# Designing a minibinder against a cupin barrel protein

The target was the Cupin 2 conserved barrel domain-containing protein from Actinomycetes.

Target sequence: MDERDRRAAGPTYPYWVLERGLQGLTTMRRAELDGFVSRTLGGRAAPSAVLDVPGDFQNVSFVHLPVGWVGEWHESPYPQWVVALEGRWFIEPQDGTRVEMGPGDLHWGGDQGTDDVGGGKGHRSGQLGDGPCLLMMVQRTR

Starting minibinder: MNIDLDRAPNYTPEQRREFRPRLERKREVLQRAIQDQREQGLLDPDKLSPAQRNLVRINAALRAID

Computed backbone of the complex, before any changes:
């Protein structure tokens, strides 16, 4: 008997995970935020779909990448969420799975403790396009 | 112990013994990834992709440590 419960899944949001992949080479893996649950955020506000992300996120940085900026090989300094707010940029991990991102694109920076195998540790990055790129970084410092 | 390719010509004998098999395994991962990309038509014949550049560097390090 086939399952006939085809309830629509809750909302999802695609992102990338920057992490140590096969044999320790860094990679950008496609993932999705899911598991949103309905709850009231406060007061008489109508319910919304909410996904809570565990961890101590104690630092928020806004990073401006001017036109022509090059991020030479480096690791994400902390486990961190990064969202592009304006402009475009790329991440190039050690395995060559280069990803270009623009406004609304999200990734998790999890490439700590990496080998130097492509002229450096972690990943390369850089600004793209004819305007600067603005990033928000939310860092788990503990 | 993290690998630093820039120092490959100066690895100690202990470092060579530890890092060589790890570099060989990374080489295999890159070789497979490049082959997959080639089969999918994703490589530019006129310039090296990022994975190809990293493979060149790993091969150079392996030659430097024997």
């Amino acid at each position: 008997m086939d399952e006939r419960d085809r309830r629509a899944a809750g909302p999802t949001y695609p992102y990338w995970v920057l992490e140590r992949g096969l044999q320790g080479l860094t990679t950008m893996r496609r993932a999705e935020l899911d598991g949103f649950v309905s709850r009231t955020l406060g007061g008489r506000a109508a319910p919304s779909a909410v996904l809570d992300v565990p961890g101590d996120f104690q630092n928020v940085s806004f990073v401006h990448l001017p036109v022509g900026w090059v991020g030479e090989w480096h690791e994400s300094p902390y486990p961190q969420w990064v969202v592009a707010l304006e402009g475009r940029w790329f991440i190039e991990p050690q395995d060559g799975t280069r990803v270009e991102m623009g406004p609304g694109d999200l990734h998790w920076g999890g490439d700590q403790g990496t080998d130097d195998v492509g002229g450096g540790k972690g990943h390369r990055s850089g600004q793209l396009g004819d305007g600067p790129c603005l990033l928000m970084m939310v860092q788990r410092t503990r | 112990m993290n690998i630093d390719l820039d120092r490959a010509p100066n690895y100690t004998p202990e470092q060579r013994r530890e890092f060589r098999p790890r570099l060989e395994r990374k080489r295999e991962v890159l070789q497979r990834a490049i082959q997959d990309q080639r089969e999918q038509g994703l490589l530019d014949p006129d310039k090296l992709s990022p994975a190809q550049r990293n493979l060149v560097r790993i091969n150079a390090a392996l030659r430097a440590i024997d």

All structures and binding effects described here were computed by a model, not measured.

## The two helices

The first mutant combined K26W in helix 1 with R53Q in helix 2, and predicted affinity stayed about level. W26 kept lysine's contacts with the target's Q23, L25, D115 and V117 and added G24, but lost the salt bridge to D115. Q53 gave up a salt bridge to the target's E92. Either these bridges were dispensable or gains offset them. The starting design remained the incumbent.

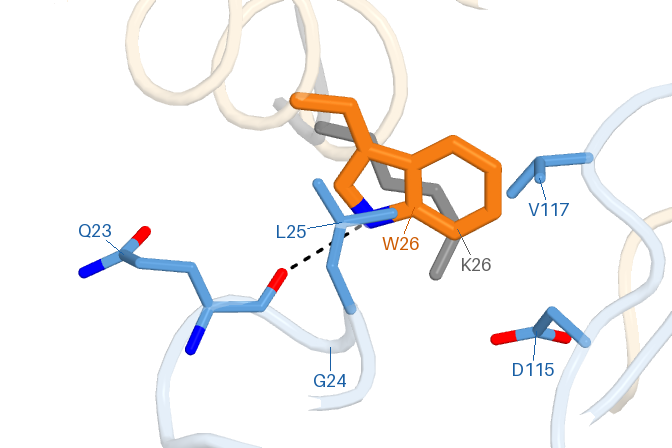
K26W beside target Q23, L25, D115 and V117, with the old side chain gray, the new one orange and target residues blue. The close-ups each come from a single predicted structure, whose polar contacts are dashed; the text counts only contacts that most of the models share.

With K26M and, in helix 2, P50T, predicted affinity rose sharply. Methionine laid a flexible, nonpolar chain against the target's G24, L25 and D115. Proline had only rested against the target's E92, whereas threonine hydrogen-bonded to it and also reached W73 and G96. Either substitution could have driven the gain, and this mutant became the incumbent.

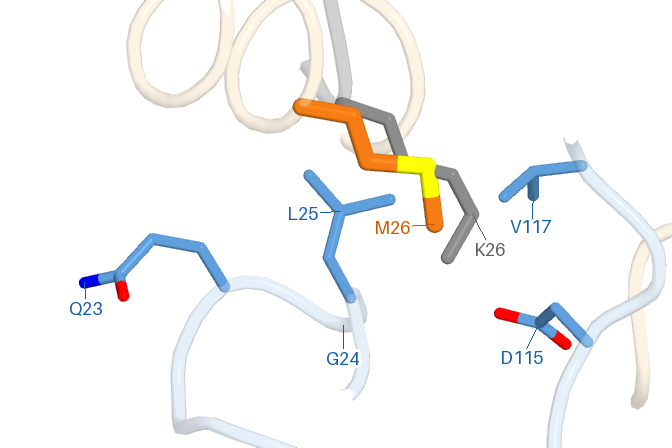
K26M beside target Q23, G24, L25, D115 and V117.

A33R and R38E, both in helix 1, were predicted to be helpful and were carried forward. Alanine had grazed the target's D95, and arginine brushed G96 and T97 as well. Position 38 had no lasting contact before or after. A positive charge near D95 may have helped, though such light contacts explained little.

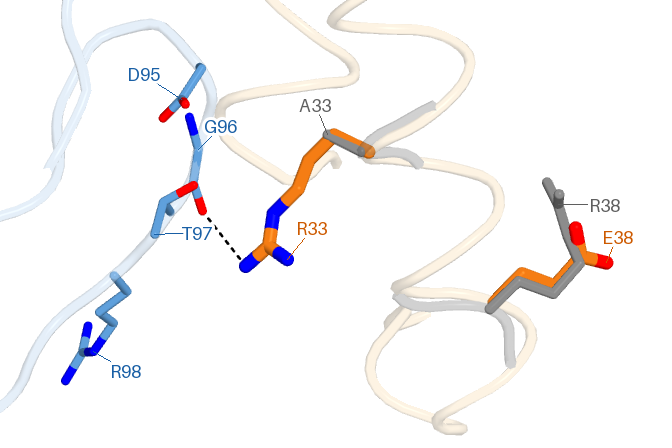
A33R and R38E, with target D95, G96, T97 and R98.

## The N-terminal loop and helix 1

L5Y in the N-terminal loop and L30K in helix 1 gave a mutant predicted to bind far worse, which the model could not place reliably. In the incumbent, L5 paired its backbone with the target's D116 and lay against V117, while L30 met L25 and D95. Tyrosine may have been too bulky, or lysine too polar beside the target's L25.

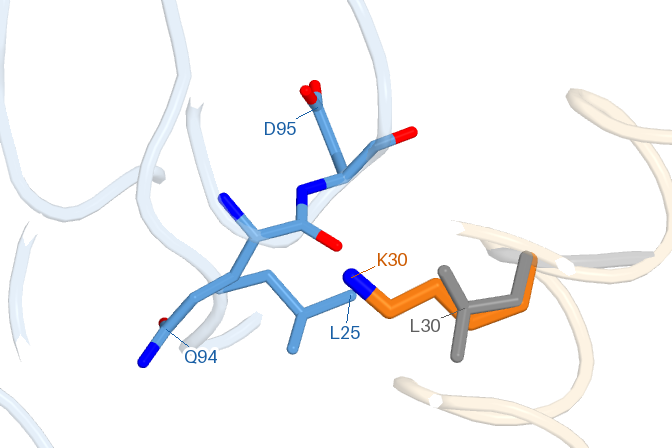
L30K laid onto the earlier pose, near target L25, Q94 and D95.

The mutant carrying L5R, Q37N in helix 1 and A51I in helix 2 was much less likely to bind, by the model, and its placement was uncertain. Q37 and A51 had only skimmed the target's G96 and D95, respectively. Suspicion therefore fell on position 5, where a long, charged side chain may have suited the target's V117 poorly.

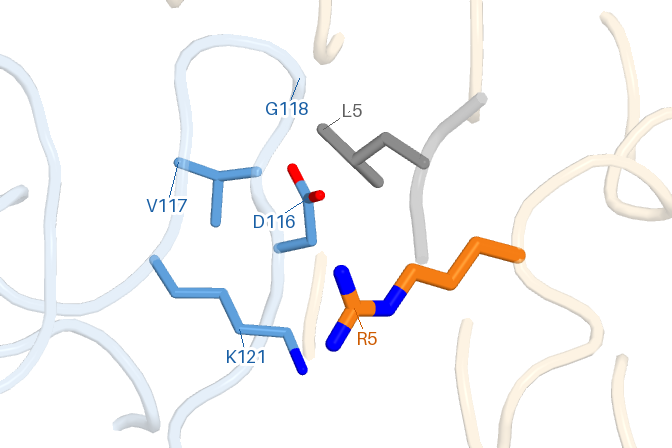
L5R laid onto the earlier pose, near target D116, V117, G118 and K121.

Predicted affinity fell steeply with R25M, M26L and R33L in helix 1, and no dependable complex emerged. R25 had leaned on the target's Q23, M26 on G24, L25 and D115, and R33 lightly on D95 to T97. Removing the arginines may have weakened attraction to an acidic surface, or branched leucine may have fitted position 26 badly.

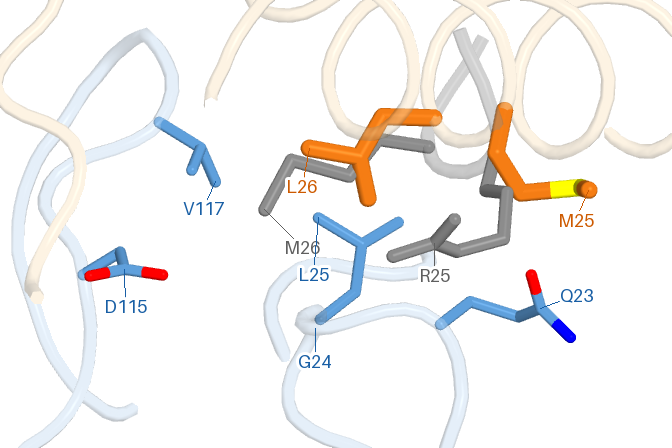
M26L and R25M, with target Q23, G24, L25, D115 and V117.

V29G, Q31R and Q40A, also in helix 1, were predicted to improve binding, giving a new incumbent. Valine had contacted the target's Q23 and L25, while glycine only grazed Q23. Positions 31 and 40 stayed without steady contacts. The binder's M26, however, gained a backbone hydrogen bond to Q23 and contact with V117. Glycine usually destabilizes helices, but here losing a side chain perhaps let the helix settle closer.

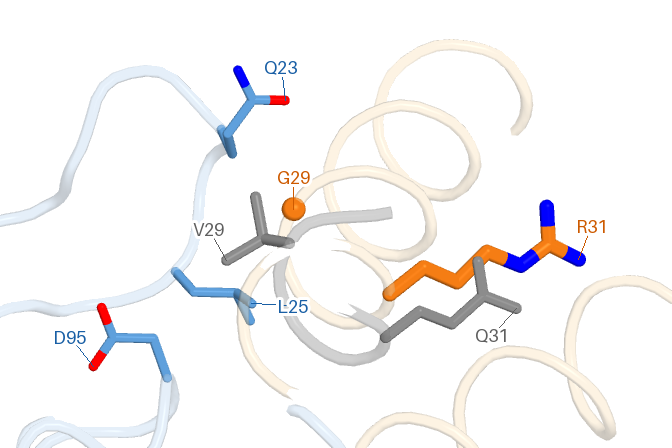
V29G and Q31R, with target Q23, L25 and D95.

## The helices against the target's loops

Pairing R33Y in helix 1 with R57V in helix 2 was predicted to be very harmful. Tyrosine preserved arginine's hydrogen bond to the backbone of the target's G96 and its contact with T97, but valine scarcely reached G118, where R57 had rested. Shorter reach at 57 or the loss of positive charge could have been responsible.

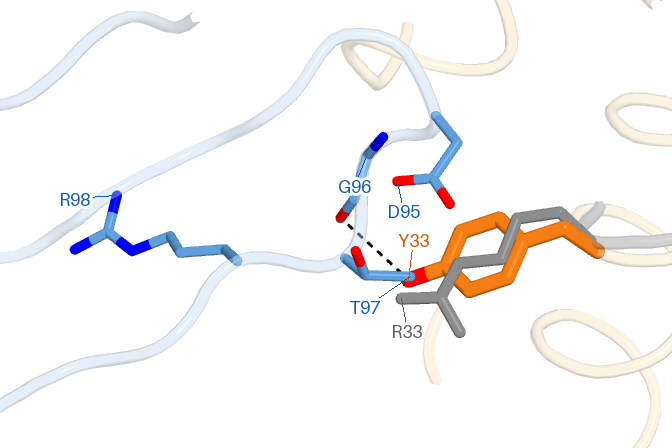
R33Y near target D95, G96, T97 and R98.

R22E in helix 1, with N54M and R57I in helix 2, left the design far less likely to bind, by the model, and without a trustworthy position. R22 had formed a salt bridge with the target's D115, which glutamate would be expected to repel. Methionine lacked the amide that let N54 hydrogen-bond to the backbone of the target's Q94, and isoleucine shortened the side chain facing G118.

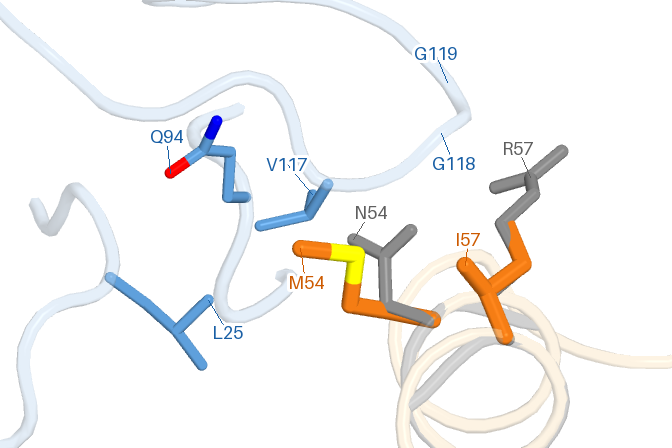
N54M and R57I laid onto the earlier pose, near target L25, Q94, V117, G118 and G119.

## The N-terminal loop and the face of helix 1

After N2Q and I3F in the loop, predicted affinity dropped greatly. Q2 lost asparagine's faint contacts around the target's G113. F3 still touched the target's D115, but the backbone hydrogen bonds from position 3 to D115 and D116 disappeared, as did that from L5 to D116. Side-chain changes had apparently disrupted a backbone pairing.

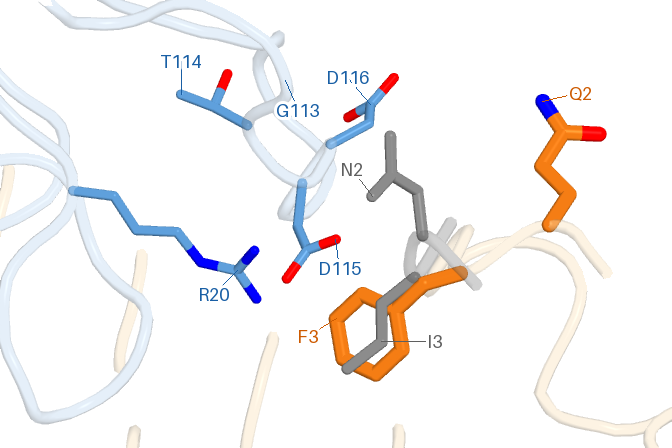
I3F and N2Q, with target R20, G113, T114, D115 and D116.

The loop mutant with N2F and L5A was predicted to bind better and became the incumbent. Phenylalanine made firmer contact with the target's G113, where a flat ring could plausibly lie on exposed backbone. Alanine retained both the backbone bond to D116 and the contact with V117, so leucine's bulk was unnecessary for them. The binder's N54 and R57 now also reached V117.

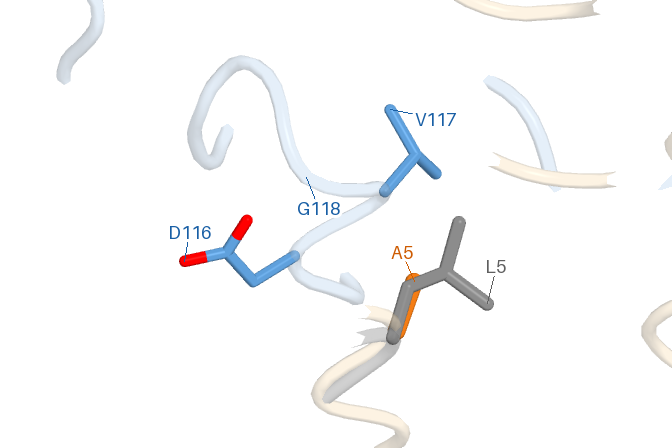
L5A beside target D116, V117 and G118.

L30R and Q37H in helix 1 lowered predicted affinity severely, leaving the binding geometry unresolved. L30 had sat against the target's L25, while Q37 merely brushed G96. As with L30K, a charge had replaced a hydrophobic partner for L25, a plausible cause that neither mutant isolated.

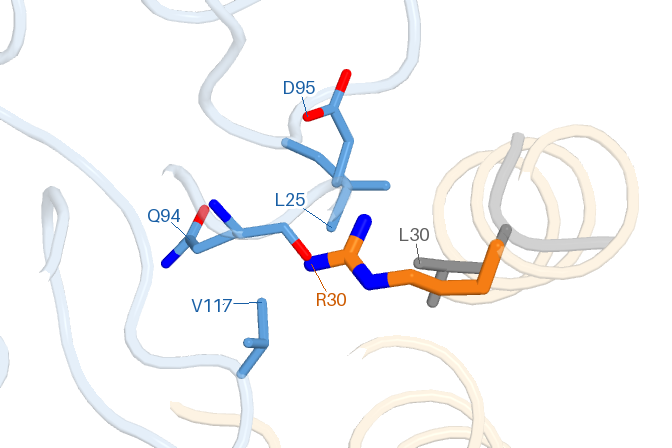
L30R laid onto the earlier pose, near target L25, Q94, D95 and V117.

I3E and D4F in the loop, with R25Y in helix 1, were predicted to do great harm, and the model found no convincing arrangement. D4F removed a like charge near the target's D116, but I3E introduced one where isoleucine had lain against D115. R25Y also replaced the arginine on the target's Q23. Repulsion at position 3 may have outweighed any relief at 4.

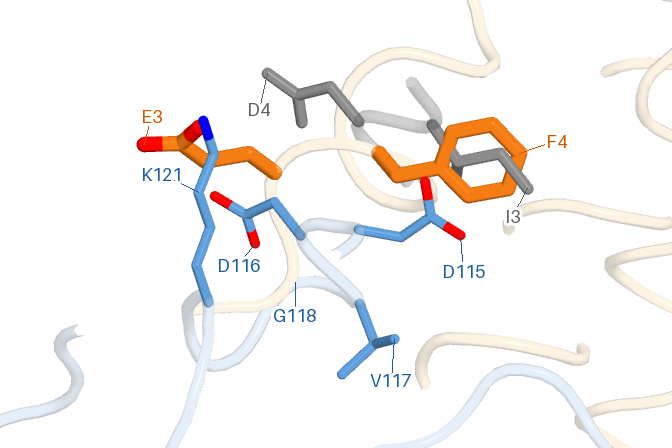
I3E and D4F laid onto the earlier pose, near target D115, D116, V117, G118 and K121.

## The residues around the target's D115 to G119 loop

Substituting N54T and I58L in helix 2 made binding much less likely, by the model. T54 kept the hydrogen bond to the backbone of the target's Q94, and both new residues still contacted V117, yet the binder shifted. These contacts did not explain the loss.

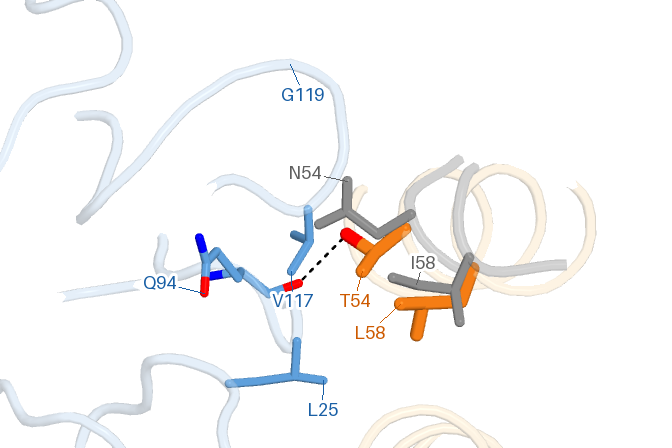
N54T and I58L, with target L25, Q94, V117 and G119.

For F2L in the loop and R22M in helix 1, predicted affinity fell a long way. The contact with the target's G113 and the salt bridge to D115 both vanished, and the binder moved. Methionine shed the repulsion from the target's R20, evidently without compensating.

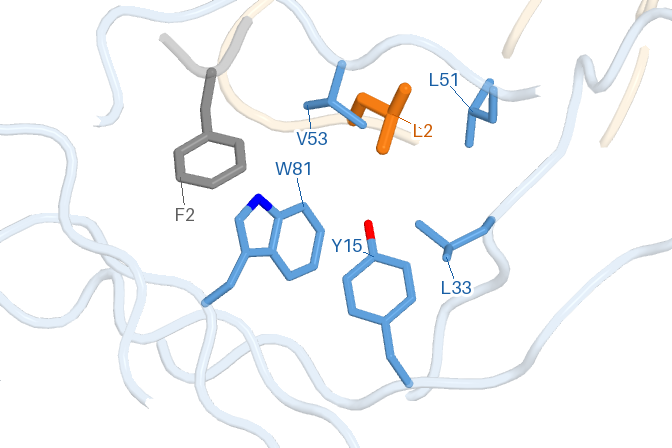
F2L with the old binder laid onto the new pose, near target Y15, L33, L51, V53 and W81.

F2Y in the loop together with N54F in helix 2 was predicted to bind much worse. Y2 met the target's D116 instead of G113. F54 added contact with the target's W73 but lost the hydrogen bond to Q94. The binder shifted and its I3 came away from D115, suggesting that a locally gained contact could cost others elsewhere.

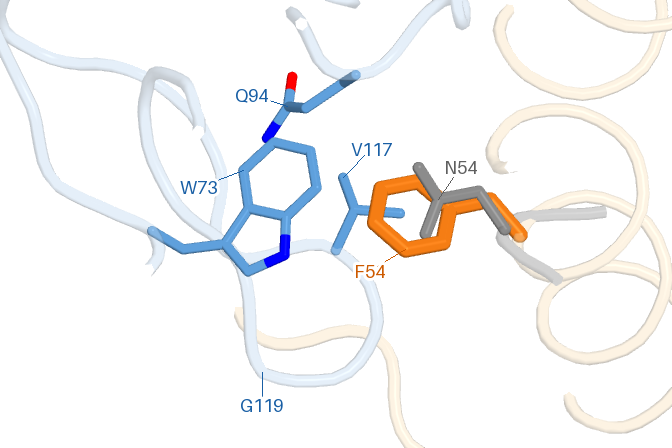
N54F near target W73, Q94, V117 and G119.

With R57W and I58W in helix 2, the model rated binding far less likely and could not settle on a complex. R57 had stretched along the target's V117 to G119, hydrogen-bonding to the backbone of G118, and I58 had adjoined V117. Neighbouring tryptophans may have crowded this loop, although smaller replacements had also featured in poor mutants.

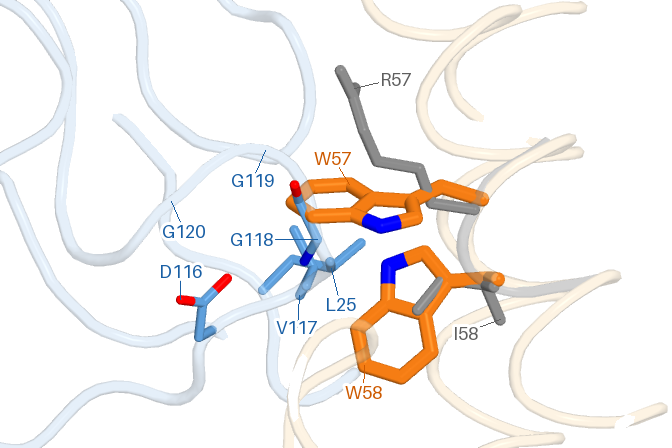
R57W and I58W laid onto the earlier pose, near target L25 and D116 to G120.

R22V and M26F in helix 1 produced a large fall in predicted affinity. Valine lost the salt bridge to the target's D115. Phenylalanine kept methionine's contacts with G24, L25, D115 and V117, but not the backbone bond to Q23. Since tryptophan had been tolerated at 26 earlier, bulk alone seemed a weaker explanation than the loss of R22.

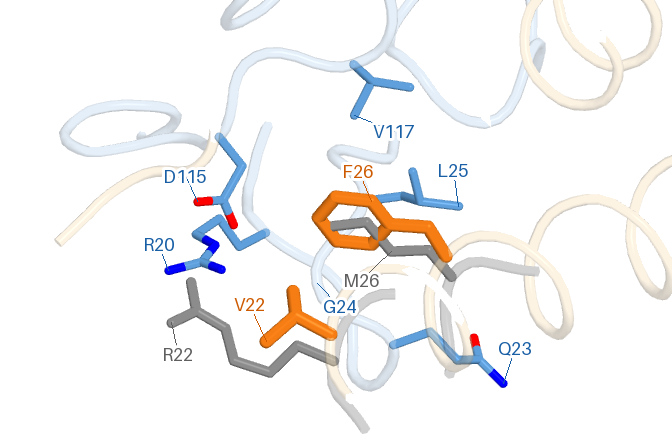
M26F and R22V, with target R20, Q23, G24, L25, D115 and V117.

## The whole interface

The best design carried N2F, L5A, K26M, V29G, Q31R, A33R, R38E, Q40A and P50T. It was predicted to bind far better than the start, with a confidently modelled interface.

Final minibinder: MFIDADRAPNYTPEQRREFRPRLERMREGLRRRIQDQEEAGLLDPDKLSTAQRNLVRINAALRAID

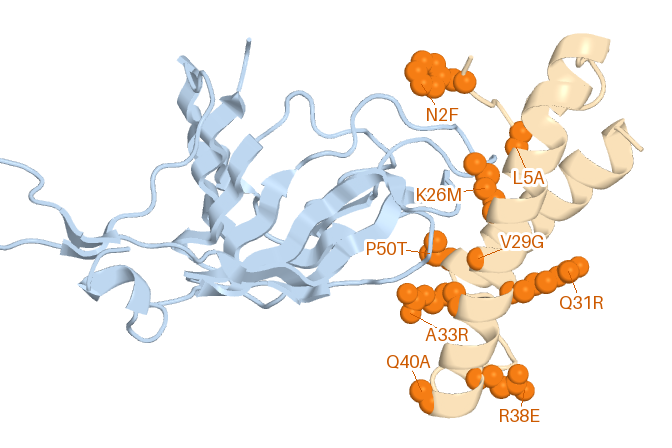
The final complex, with the target pale blue, the binder pale orange and side chains differing from the start as orange spheres.

The predictions favored a binder that surrounded the target's D115 to G119 loop, although substitutions always came in groups and individual preferences remained inferences. In the binder's N-terminal loop, they favored phenylalanine at 2 against G113, with isoleucine at 3 and a small residue at 5 pairing their backbones with D116. In helix 1, they favored arginines at 22 and 33 for the target's D115 and D95, arginine at 25 on Q23, nonpolar M26 and L30 against L25, and minimal bulk at 29. In helix 2, they favored polar T50 and N54 for hydrogen bonds to the target's E92 and Q94 backbone, a long arginine at 57 along G118 and G119, and isoleucine at 58 on V117.

The predictions argued against acidic residues facing the target's D115, charge at binder position 30, tyrosine or arginine at 5, and replacing R22, N54 or R57.